# Tuning a minibinder against a DUF922 domain-containing protein

The target is a DUF922 domain-containing protein, or possibly one domain of it.

Target sequence: MACRPTINQKRSIEIQQDNDAEILWHSNRKLSWNDFIGVPKEEDKGSKIAITQCQIRIIDSYWDNNLPKYRIGTYFIKSKSWTIVKDSITLSHEQLHFDIYELYTRRIREEFEKLNLKKVTDFKSYNEIYTKLVNKAIEINRQYDNEVYFNDLKQQEWITKIANQLEELKEYE

Starting binder sequence: MKLIVEATLKGKDFEFDAEYDEETKTLFLRRKTPEDQILGATAFFAVMRKLHRILNGDDDDAPLDLENFEVFEV

This is the structural model for those sequences.
């Protein structure tokens, strides 16, 4: 008799990381301008030069030994992301939007592990943590844009800060 | 056993694929369609707990707010 939940985990692992529609965040897959296939809306002309659209999502889950396990991932949505420029500084700006969402995905994974260690099974506890951290990711992304509007020094400060925080949570990749 | 789960939360419909292994009592759930980042996740958490309760008999969670909940065997 198989005693491992490996079969369910293998099925979860088979999720495509990159397809025509979306990219699941991975340390060896950086964005390129070819990934931005969306069309700018007329209302955005004159005020925006690129848009990165991301989502944090629950990919799948299973119950193991009466504890819920959730796999969380960060997706870049190609058709909702666009650019009218091709320079590397702007690309780095957009890449950091994606990286900030990954940071908060790692924070969710860390918090879910803590709930598991405490044998918490109620869905409200998982939902409250998930909702709080997703909302925080959205807030931090807005703050990033507000602070770095055409400010290369501020952008580099943000890049370094997020990279350090991602490295601190590397075990949750 | 393969299942399809339909649920409604705050007027929005969600659909999931599920698998249940009766020998091991293992329940697996996967989102079928793109979903709202917040409300879709709430539906996912609620469906996972409700389906687990139905299939395995555990009800120490707070009450669920799902408006509709239907399970179909494939």
């Amino acid at each position: 008799m198989a005693c491992r939940p490996t079969i369910n985990q293998k099925r979860s692992i088979e999720i495509q990381q990159d397809n025509d529609a979306e990219i699941l965040w991975h340390s060896n897959r950086k964005l390129s301008w070819n990934d931005f296939i969306g069309v700018p809306k007329e209302e955005d002309k004159g005020s925006k030069i690129a848009i990165t659209q991301c989502q944090i999502r629950i990919i799948d889950s299973y119950w193991d030994n009466n504890l819920p396990k959730y796999r969380i991932g960060t997706y870049f949505i190609k058709s909702k992301s666009w650019t009218i420029v091709k320079d590397s500084i702007t690309l780095s700006h957009e890449q950091l939007h994606f990286d900030i969402y990954e940071l908060y995905t790692r924070r969710i994974r860390e918090e879910f592990e803590k709930l598991n260690l405490k044998k918490v099974t109620d869905f409200k506890s998982y939902n409250e943590i998930y909702t709080k951290l997703v909302n925080k990711a959205i807030e931090i992304n807005r703050q990033y844009d507000n602070e770095v509007y055409f400010n290369d020094l501020k952008q580099q400060e943000w890049i370094t800060k997020i990279a350090n925080q991602l490295e601190e949570l590397k075990e949750y990749e | 056993m393969k299942l399809i789960v339909e649920a409604t939360l705050k007027g929005k419909d969600f659909e999931f694929d599920a698998e249940y292994d009766e020998e091991t009592k293992t329940l697996f759930l996967r989102r079928k369609t793109p979903e709202d980042q917040i409300l879709g996740a709430t539906a996912f958490f609620a469906v996972m707990r409700k389906l687990h309760r139905i299939l395995n008999g555990d009800d120490d969670d707070a009450p669920l707010d799902l408006e509709n909940f239907e399970v179909f065997e494939v």

Nothing here is measured: the structures are computed, and each binding change reflects how a structure prediction model rates that variant's interface.

## The first helix and nearby loops

The first candidate changes the binder's Phe45 to Tyr and Arg49 to Lys. Predicted affinity falls relative to the starting design, which remains the reference, the best design so far.

Both positions lie on the binder's first helix. Phe45 sits in a largely aromatic pocket formed by the target's Ile58, Tyr70, Phe112, Phe123, Tyr126, Asn127 and Tyr130. Tyrosine loses Phe112 and Tyr130, perhaps because its hydroxyl is hard to accommodate there. Arg49 rests against the target's Trp63 and Phe123, which lysine only grazes. The binder's Thr42 and Ala46 also lose their packing, so the helix seems less well seated, though either mutation could be responsible.

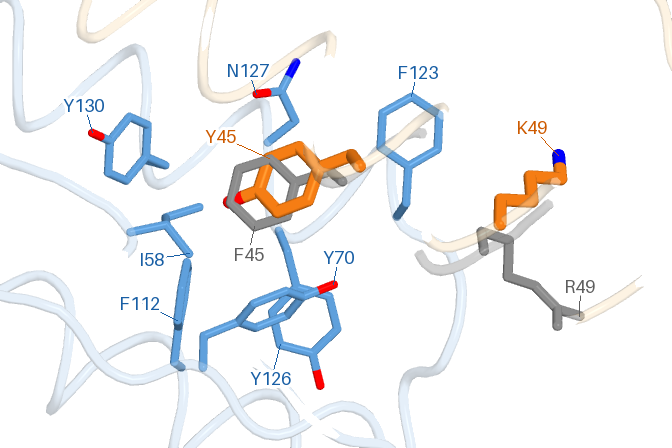
Phe45 to Tyr and Arg49 to Lys near the target's Tyr70, Phe112, Phe123 and Tyr130, with old side chains gray, new ones orange and target residues blue. Dashes in these pictures mark polar contacts in a single prediction; the discussion ignores those that don't recur across predictions.

On the same helix, the next candidate takes Ile38 to Glu and Ala46 to Trp. The modelled interface deteriorates sharply. Ile38 covers the target's Thr131 and Val134, whereas glutamate, which is costly to remove from water, finds no lasting partner. Ala46 fits against the target's Phe123, but the much larger tryptophan merely brushes Asn127. Nearby, the binder's Gln37 and Thr42 lose contacts too. A charge on a nonpolar patch and bulk in a tight space are both plausible causes.

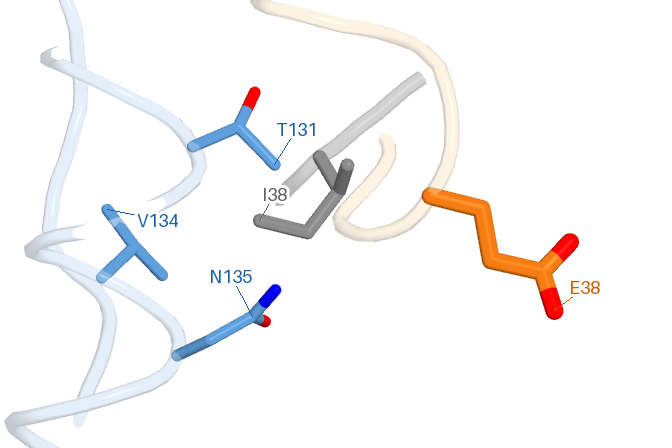
Ile38 to Glu, with the target's Thr131, Val134 and Asn135.

Changing Gln37 to His and Arg49 to Gln leaves predicted affinity about level, and the reference stays. Gln37, in the loop before the helix, lies against the target's Gln55 and Val134 and hydrogen bonds to the backbone of Ile56. Histidine keeps none of this. Gln49 gives up the target's Trp63 but stays on Phe123 and adds a hydrogen bond to its backbone. Either the new bond offsets the losses, or the lost contacts contribute little.

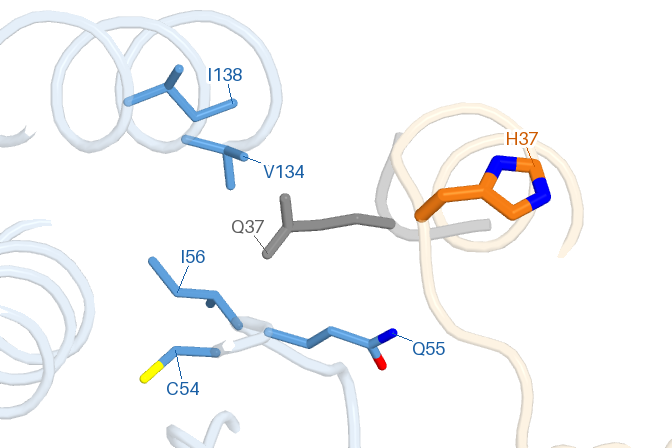
Gln37 to His, with the target's Gln55, Ile56 and Val134.

A candidate carrying Ile38 to Val and Ala62 to Gly comes out behind in the prediction. Valine, one carbon shorter than isoleucine, still meets the target's Thr131 but no longer reaches Val134. The binder's loop position 62 has no persistent target contact with either residue, although glycine could make that loop more mobile. Both replacements of Ile38 lose Val134, which suggests that the site needs reach as well as hydrophobicity.

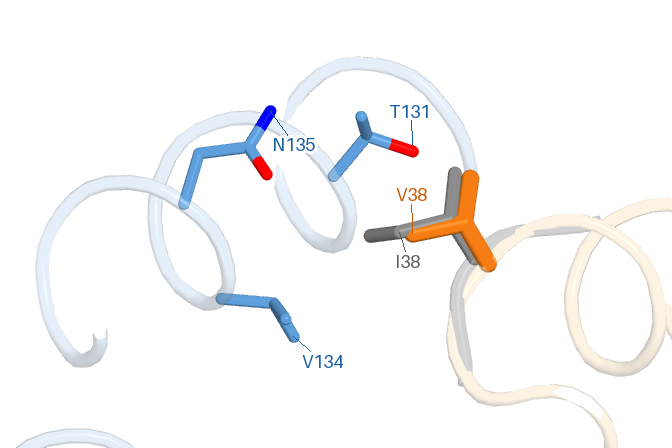
Ile38 to Val, shown beside the target's Thr131, Val134 and Asn135.

## The third strand and the surrounding contacts

In the binder's third strand, Phe28 to Asn together with Arg30 to Lys is predicted to weaken binding. Phe28 lies over the target's Asp60 and Tyr62, while the small asparagine only skims Ser61 and Tyr62. Arg30 also packs against Asp60, but lysine, despite having the same charge, is left with a faint contact to Ile59.

The backbone hydrogen bond from the binder's Leu27 to the target's Trp63 disappears as well. Such bonds pair the binder's strand with a target strand, and the large side chains alongside may help hold that pairing in place.

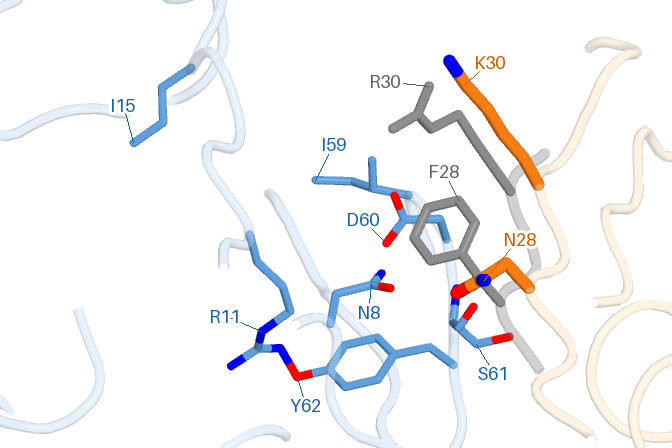
Phe28 to Asn and Arg30 to Lys, with the target's Ile59, Asp60, Ser61 and Tyr62.

Two loop mutations follow, Asp36 to Tyr and Pro63 to Asp. Predicted affinity rises, and this candidate becomes the reference. Neither original residue holds a stable contact, and the new ones make only light ones: Tyr36 with the target's Gln55, and Asp63 with the target's oppositely charged Lys124.

The clearer changes occur elsewhere. The binder's Arg31 gains a backbone hydrogen bond with the target's Ile59 and no longer sits close to the like charge of Arg57. The binder's Pro34 packs on that arginine and forms a backbone hydrogen bond to Gln55, although Arg49 loses its packing on the target's Trp63. The benefit may come from a resettling of the strand and loop, but it cannot be assigned to one mutation.

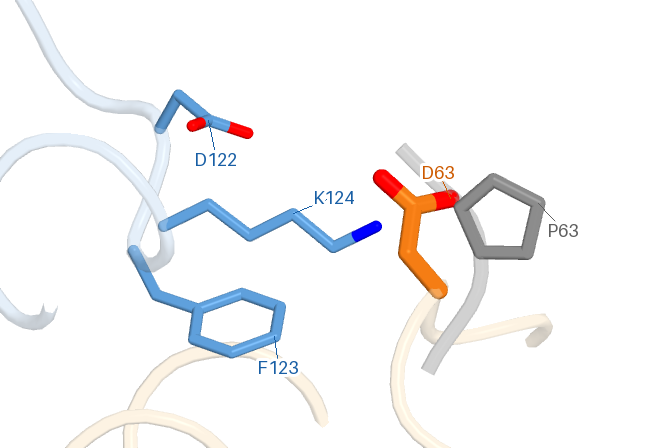
Pro63 to Asp, with the target's Asp122, Phe123 and Lys124.

Built on this reference, the next candidate changes Leu27 to Tyr and Arg31 to Tyr. It falls behind in the prediction. Tyr31 preserves the backbone hydrogen bond with the target's Ile59. Tyr27, however, loses leucine's backbone bond with the target's Trp63 and only grazes Ser61, Tyr62 and Trp63, while the binder's Thr26 moves against Trp63. The contacts point to position 27, where a ring may disturb the strand pairing.

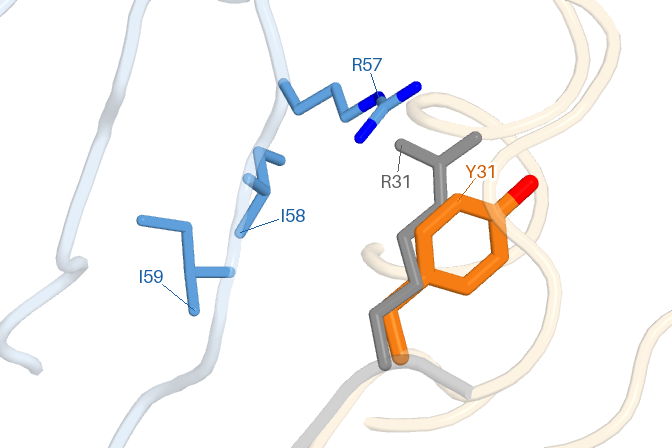
Arg31 to Tyr, with the target's Arg57, Ile58 and Ile59.

With Phe28 to Tyr and Phe44 to Pro, predicted affinity drops steeply. No reliable bound arrangement emerges, so only the old contacts can guide an explanation. Phe28 covers the target's Asp60 and Tyr62, and Phe44 reaches from the helix to Ile58, Asp60, Ser61 and Tyr70. Proline removes that ring and lacks the backbone NH that a helix uses for hydrogen bonding. It is the likelier cause, and the pair says little about Tyr28.

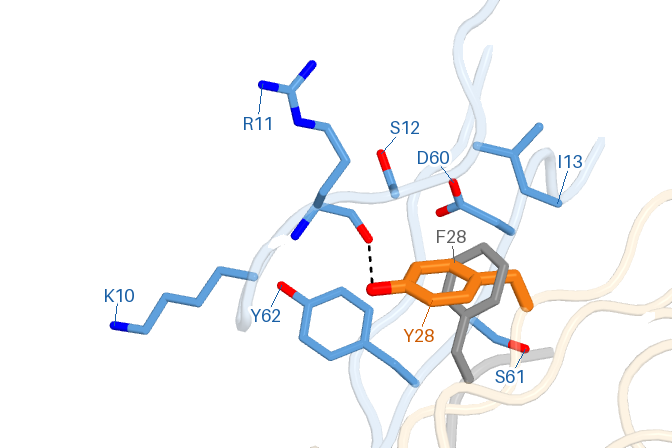
Phe28 to Tyr, with the target's Asp60, Ser61 and Tyr62 among the residues drawn.

Another candidate alters the loops, with Glu35 to Leu and Asp63 to Tyr. The modelled interface deteriorates severely, and the binder cannot be placed with confidence. In the reference, Glu35 only brushes the target's Gln55, and Asp63 only brushes Lys124. Such faint contacts do not explain so large an effect. Removing two negative charges might alter the loops or the attraction between the proteins, but that is speculation.

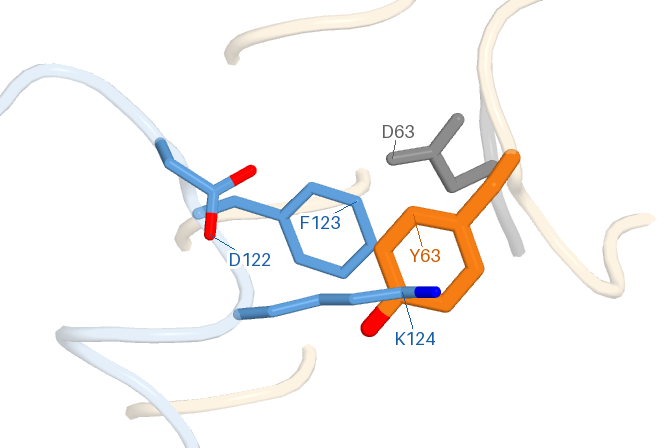
Asp63 to Tyr, overlaid on the reference's pose near the target's Asp122, Phe123 and Lys124.

Arg31 to Lys combined with Leu64 to Asp makes little difference to predicted binding, and neither is kept. Lys31 loses the backbone bond with the target's Ile59, retaining just a light touch, and the binder's Pro34 loses its bond to Gln55. In the loop, Asp64 packs on the target's Phe123 as leucine does. These two hydrogen bonds appear dispensable, and position 64 seems to tolerate a charge, perhaps because it lies at the rim of the interface.

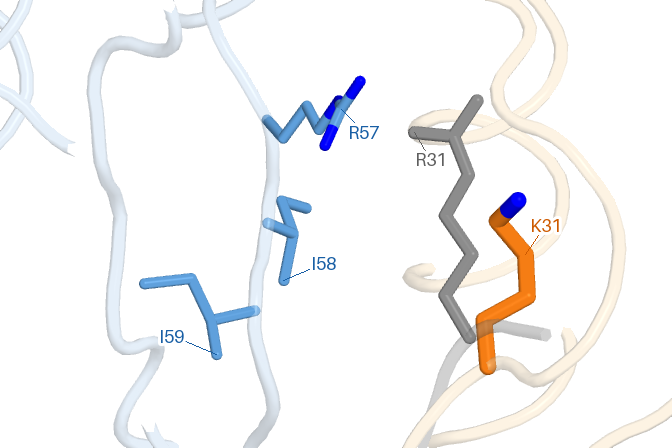
Arg31 to Lys, shown beside the target's Arg57, Ile58 and Ile59.

The next candidate pairs Phe28 to Tyr with Gln37 to Asn. It is predicted to strengthen binding and takes over as the reference. Tyr28 gives up the target's Tyr62 but still packs on Asp60 and now hydrogen bonds to it. A ring bearing a hydroxyl is well suited to a carboxylate neighbor. This outcome also supports proline as the problem in the earlier candidate containing Tyr28.

The shorter Asn37 loses glutamine's contacts with the target's Gln55, Ile56 and Val134, and the binder's Arg31 and Pro34 release their hydrogen bonds. Meanwhile, the binder's Tyr36 takes over from Pro34 against Arg57 and also settles on Gln55, and Met48 gains a backbone hydrogen bond to the target's Trp63. Tyr28 offers the most direct explanation, but the loop rearrangement may contribute.

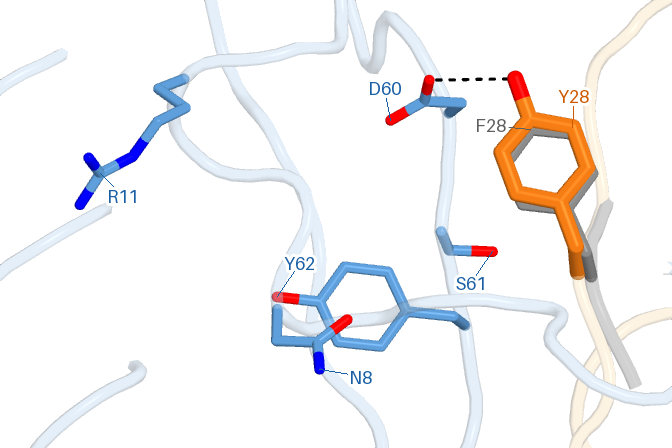
Phe28 to Tyr, with the target's Asn8, Arg11, Asp60, Ser61 and Tyr62.

## Where the strand and helix meet the target

Against the updated reference, Leu27 to Phe and Arg49 to Asn lower predicted affinity. Like tyrosine before it, Phe27 loses the backbone bond with the target's Trp63, along with leucine's packing there. The neighboring Tyr28 lets go of Asp60, and new contacts from the binder's Tyr36 to Ile58 and His52 to Asn66 evidently do not compensate.

In this reference, Arg49 packs on the target's Trp63 and Thr121 and bonds to the Thr121 backbone. Asparagine instead packs on Phe123 and bonds to its backbone, just as glutamine does in a candidate with unchanged predicted affinity. That makes the ring at position 27 the stronger suspect.

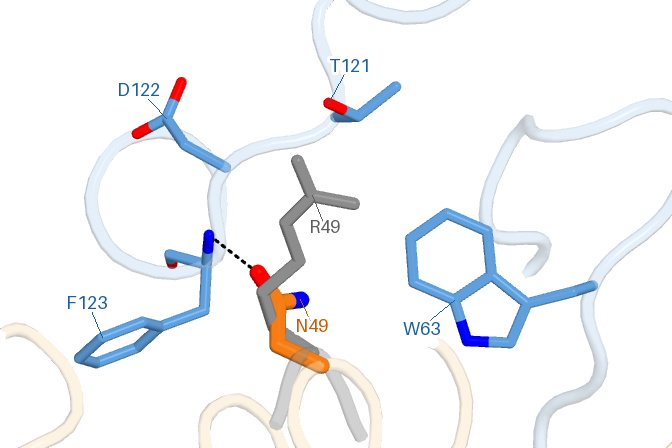
Arg49 to Asn, with the target's Trp63, Thr121, Asp122 and Phe123.

Leu29 to Glu and Thr42 to Arg together weaken predicted binding greatly, leaving no trustworthy model of the complex. Leu29 supplies a backbone hydrogen bond to the target's Ser61, and glutamate would bring a negative charge near Asp60. Thr42 packs on the target's Asn127 and hydrogen bonds to it, a close fit that a long arginine may be unable to reproduce. Either change could dislodge the binder.

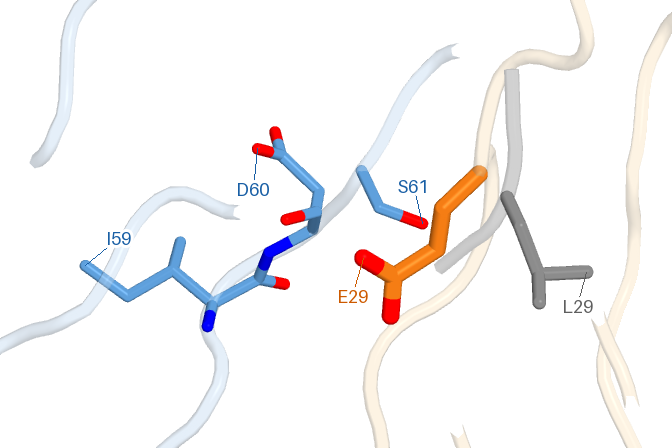
Leu29 to Glu, overlaid on the reference's pose beside the target's Ile59, Asp60 and Ser61.

When Phe45 goes to Glu and Asp63 to Ile, the candidate comes out far behind in the prediction, again with its placement uncertain. Glutamate would put a charge into the aromatic pocket that phenylalanine fills, probably a heavy penalty. The binder's Asp63 has no consistent contact in this reference. Still, both candidates that replace it fare very poorly, so an indirect role cannot be excluded.

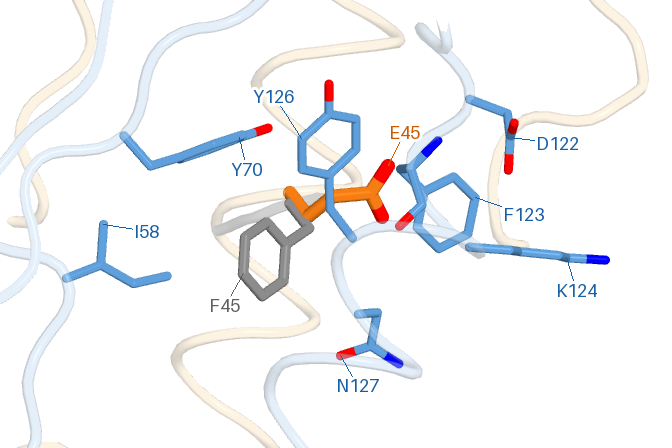
Phe45 to Glu, overlaid on the reference's pose among the target's Ile58, Tyr70, Phe123, Tyr126 and Asn127.

With Tyr28 to Glu and Arg49 to Leu, predicted affinity falls a long way. Glu28 loses both the packing and the hydrogen bond with the target's Asp60 and only skims Ser61, as might be expected if the two carboxylates repel. Leu49 packs on the target's Trp63 and Phe123 but loses arginine's bond to the Thr121 backbone. The change at position 28 looks more damaging, though the two are not separated.

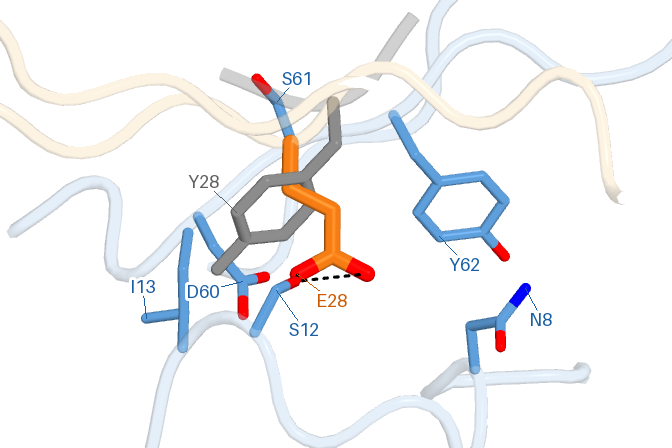
Tyr28 to Glu, with the target's Asp60, Ser61 and Tyr62 among the residues drawn.

## What the target wants from a binder

The best design carries Phe28 to Tyr, Asp36 to Tyr, Gln37 to Asn and Pro63 to Asp. It comes out far ahead of the starting design in the prediction, and its interface is modelled with confidence.

Final binder sequence: MKLIVEATLKGKDFEFDAEYDEETKTLYLRRKTPEYNILGATAFFAVMRKLHRILNGDDDDADLDLENFEVFEV

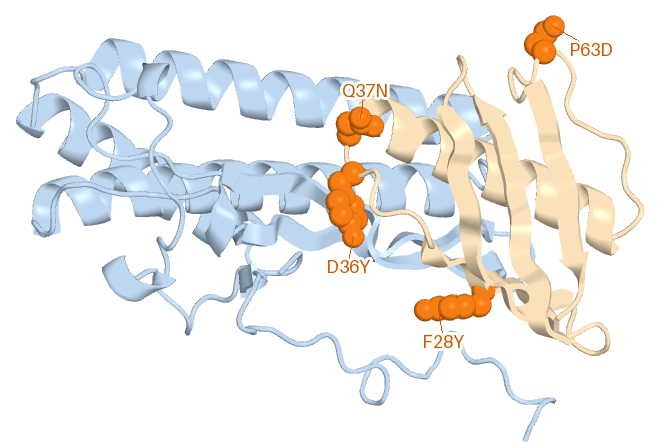
The final complex, with the target pale blue, the binder pale orange and the side chains that differ from the start shown as orange spheres.

Because every candidate carries two mutations, preferences at single positions remain inferences. Along the binder's strand, the predictions favor leucines at 27 and 29, whose backbones pair with the target's Trp63 and Ser61. They also favor tyrosine at 28 and arginine at 30 against the target's Asp60.

On the helix, the predictions favor phenylalanines at 44 and 45, the latter filling the aromatic pocket, and an isoleucine at 38 to reach the target's Val134. Compact Thr42 and Ala46 suit the close approach to Asn127 and Phe123. Met48, Arg49 and His52 gather around the target's Trp63, although glutamine appears tolerable at 49.

In the loops, the predictions favor Tyr36, which lies on the target's Gln55 and Arg57, together with Asp63, whose role is unexplained. Positions 31, 37 and 64 seem more forgiving. The changes to avoid, as far as these predictions show, are rings at 27, acidic residues near the target's Asp60, charges at 38 or 45, bulk at 42 or 46, and proline at 44 within the helix.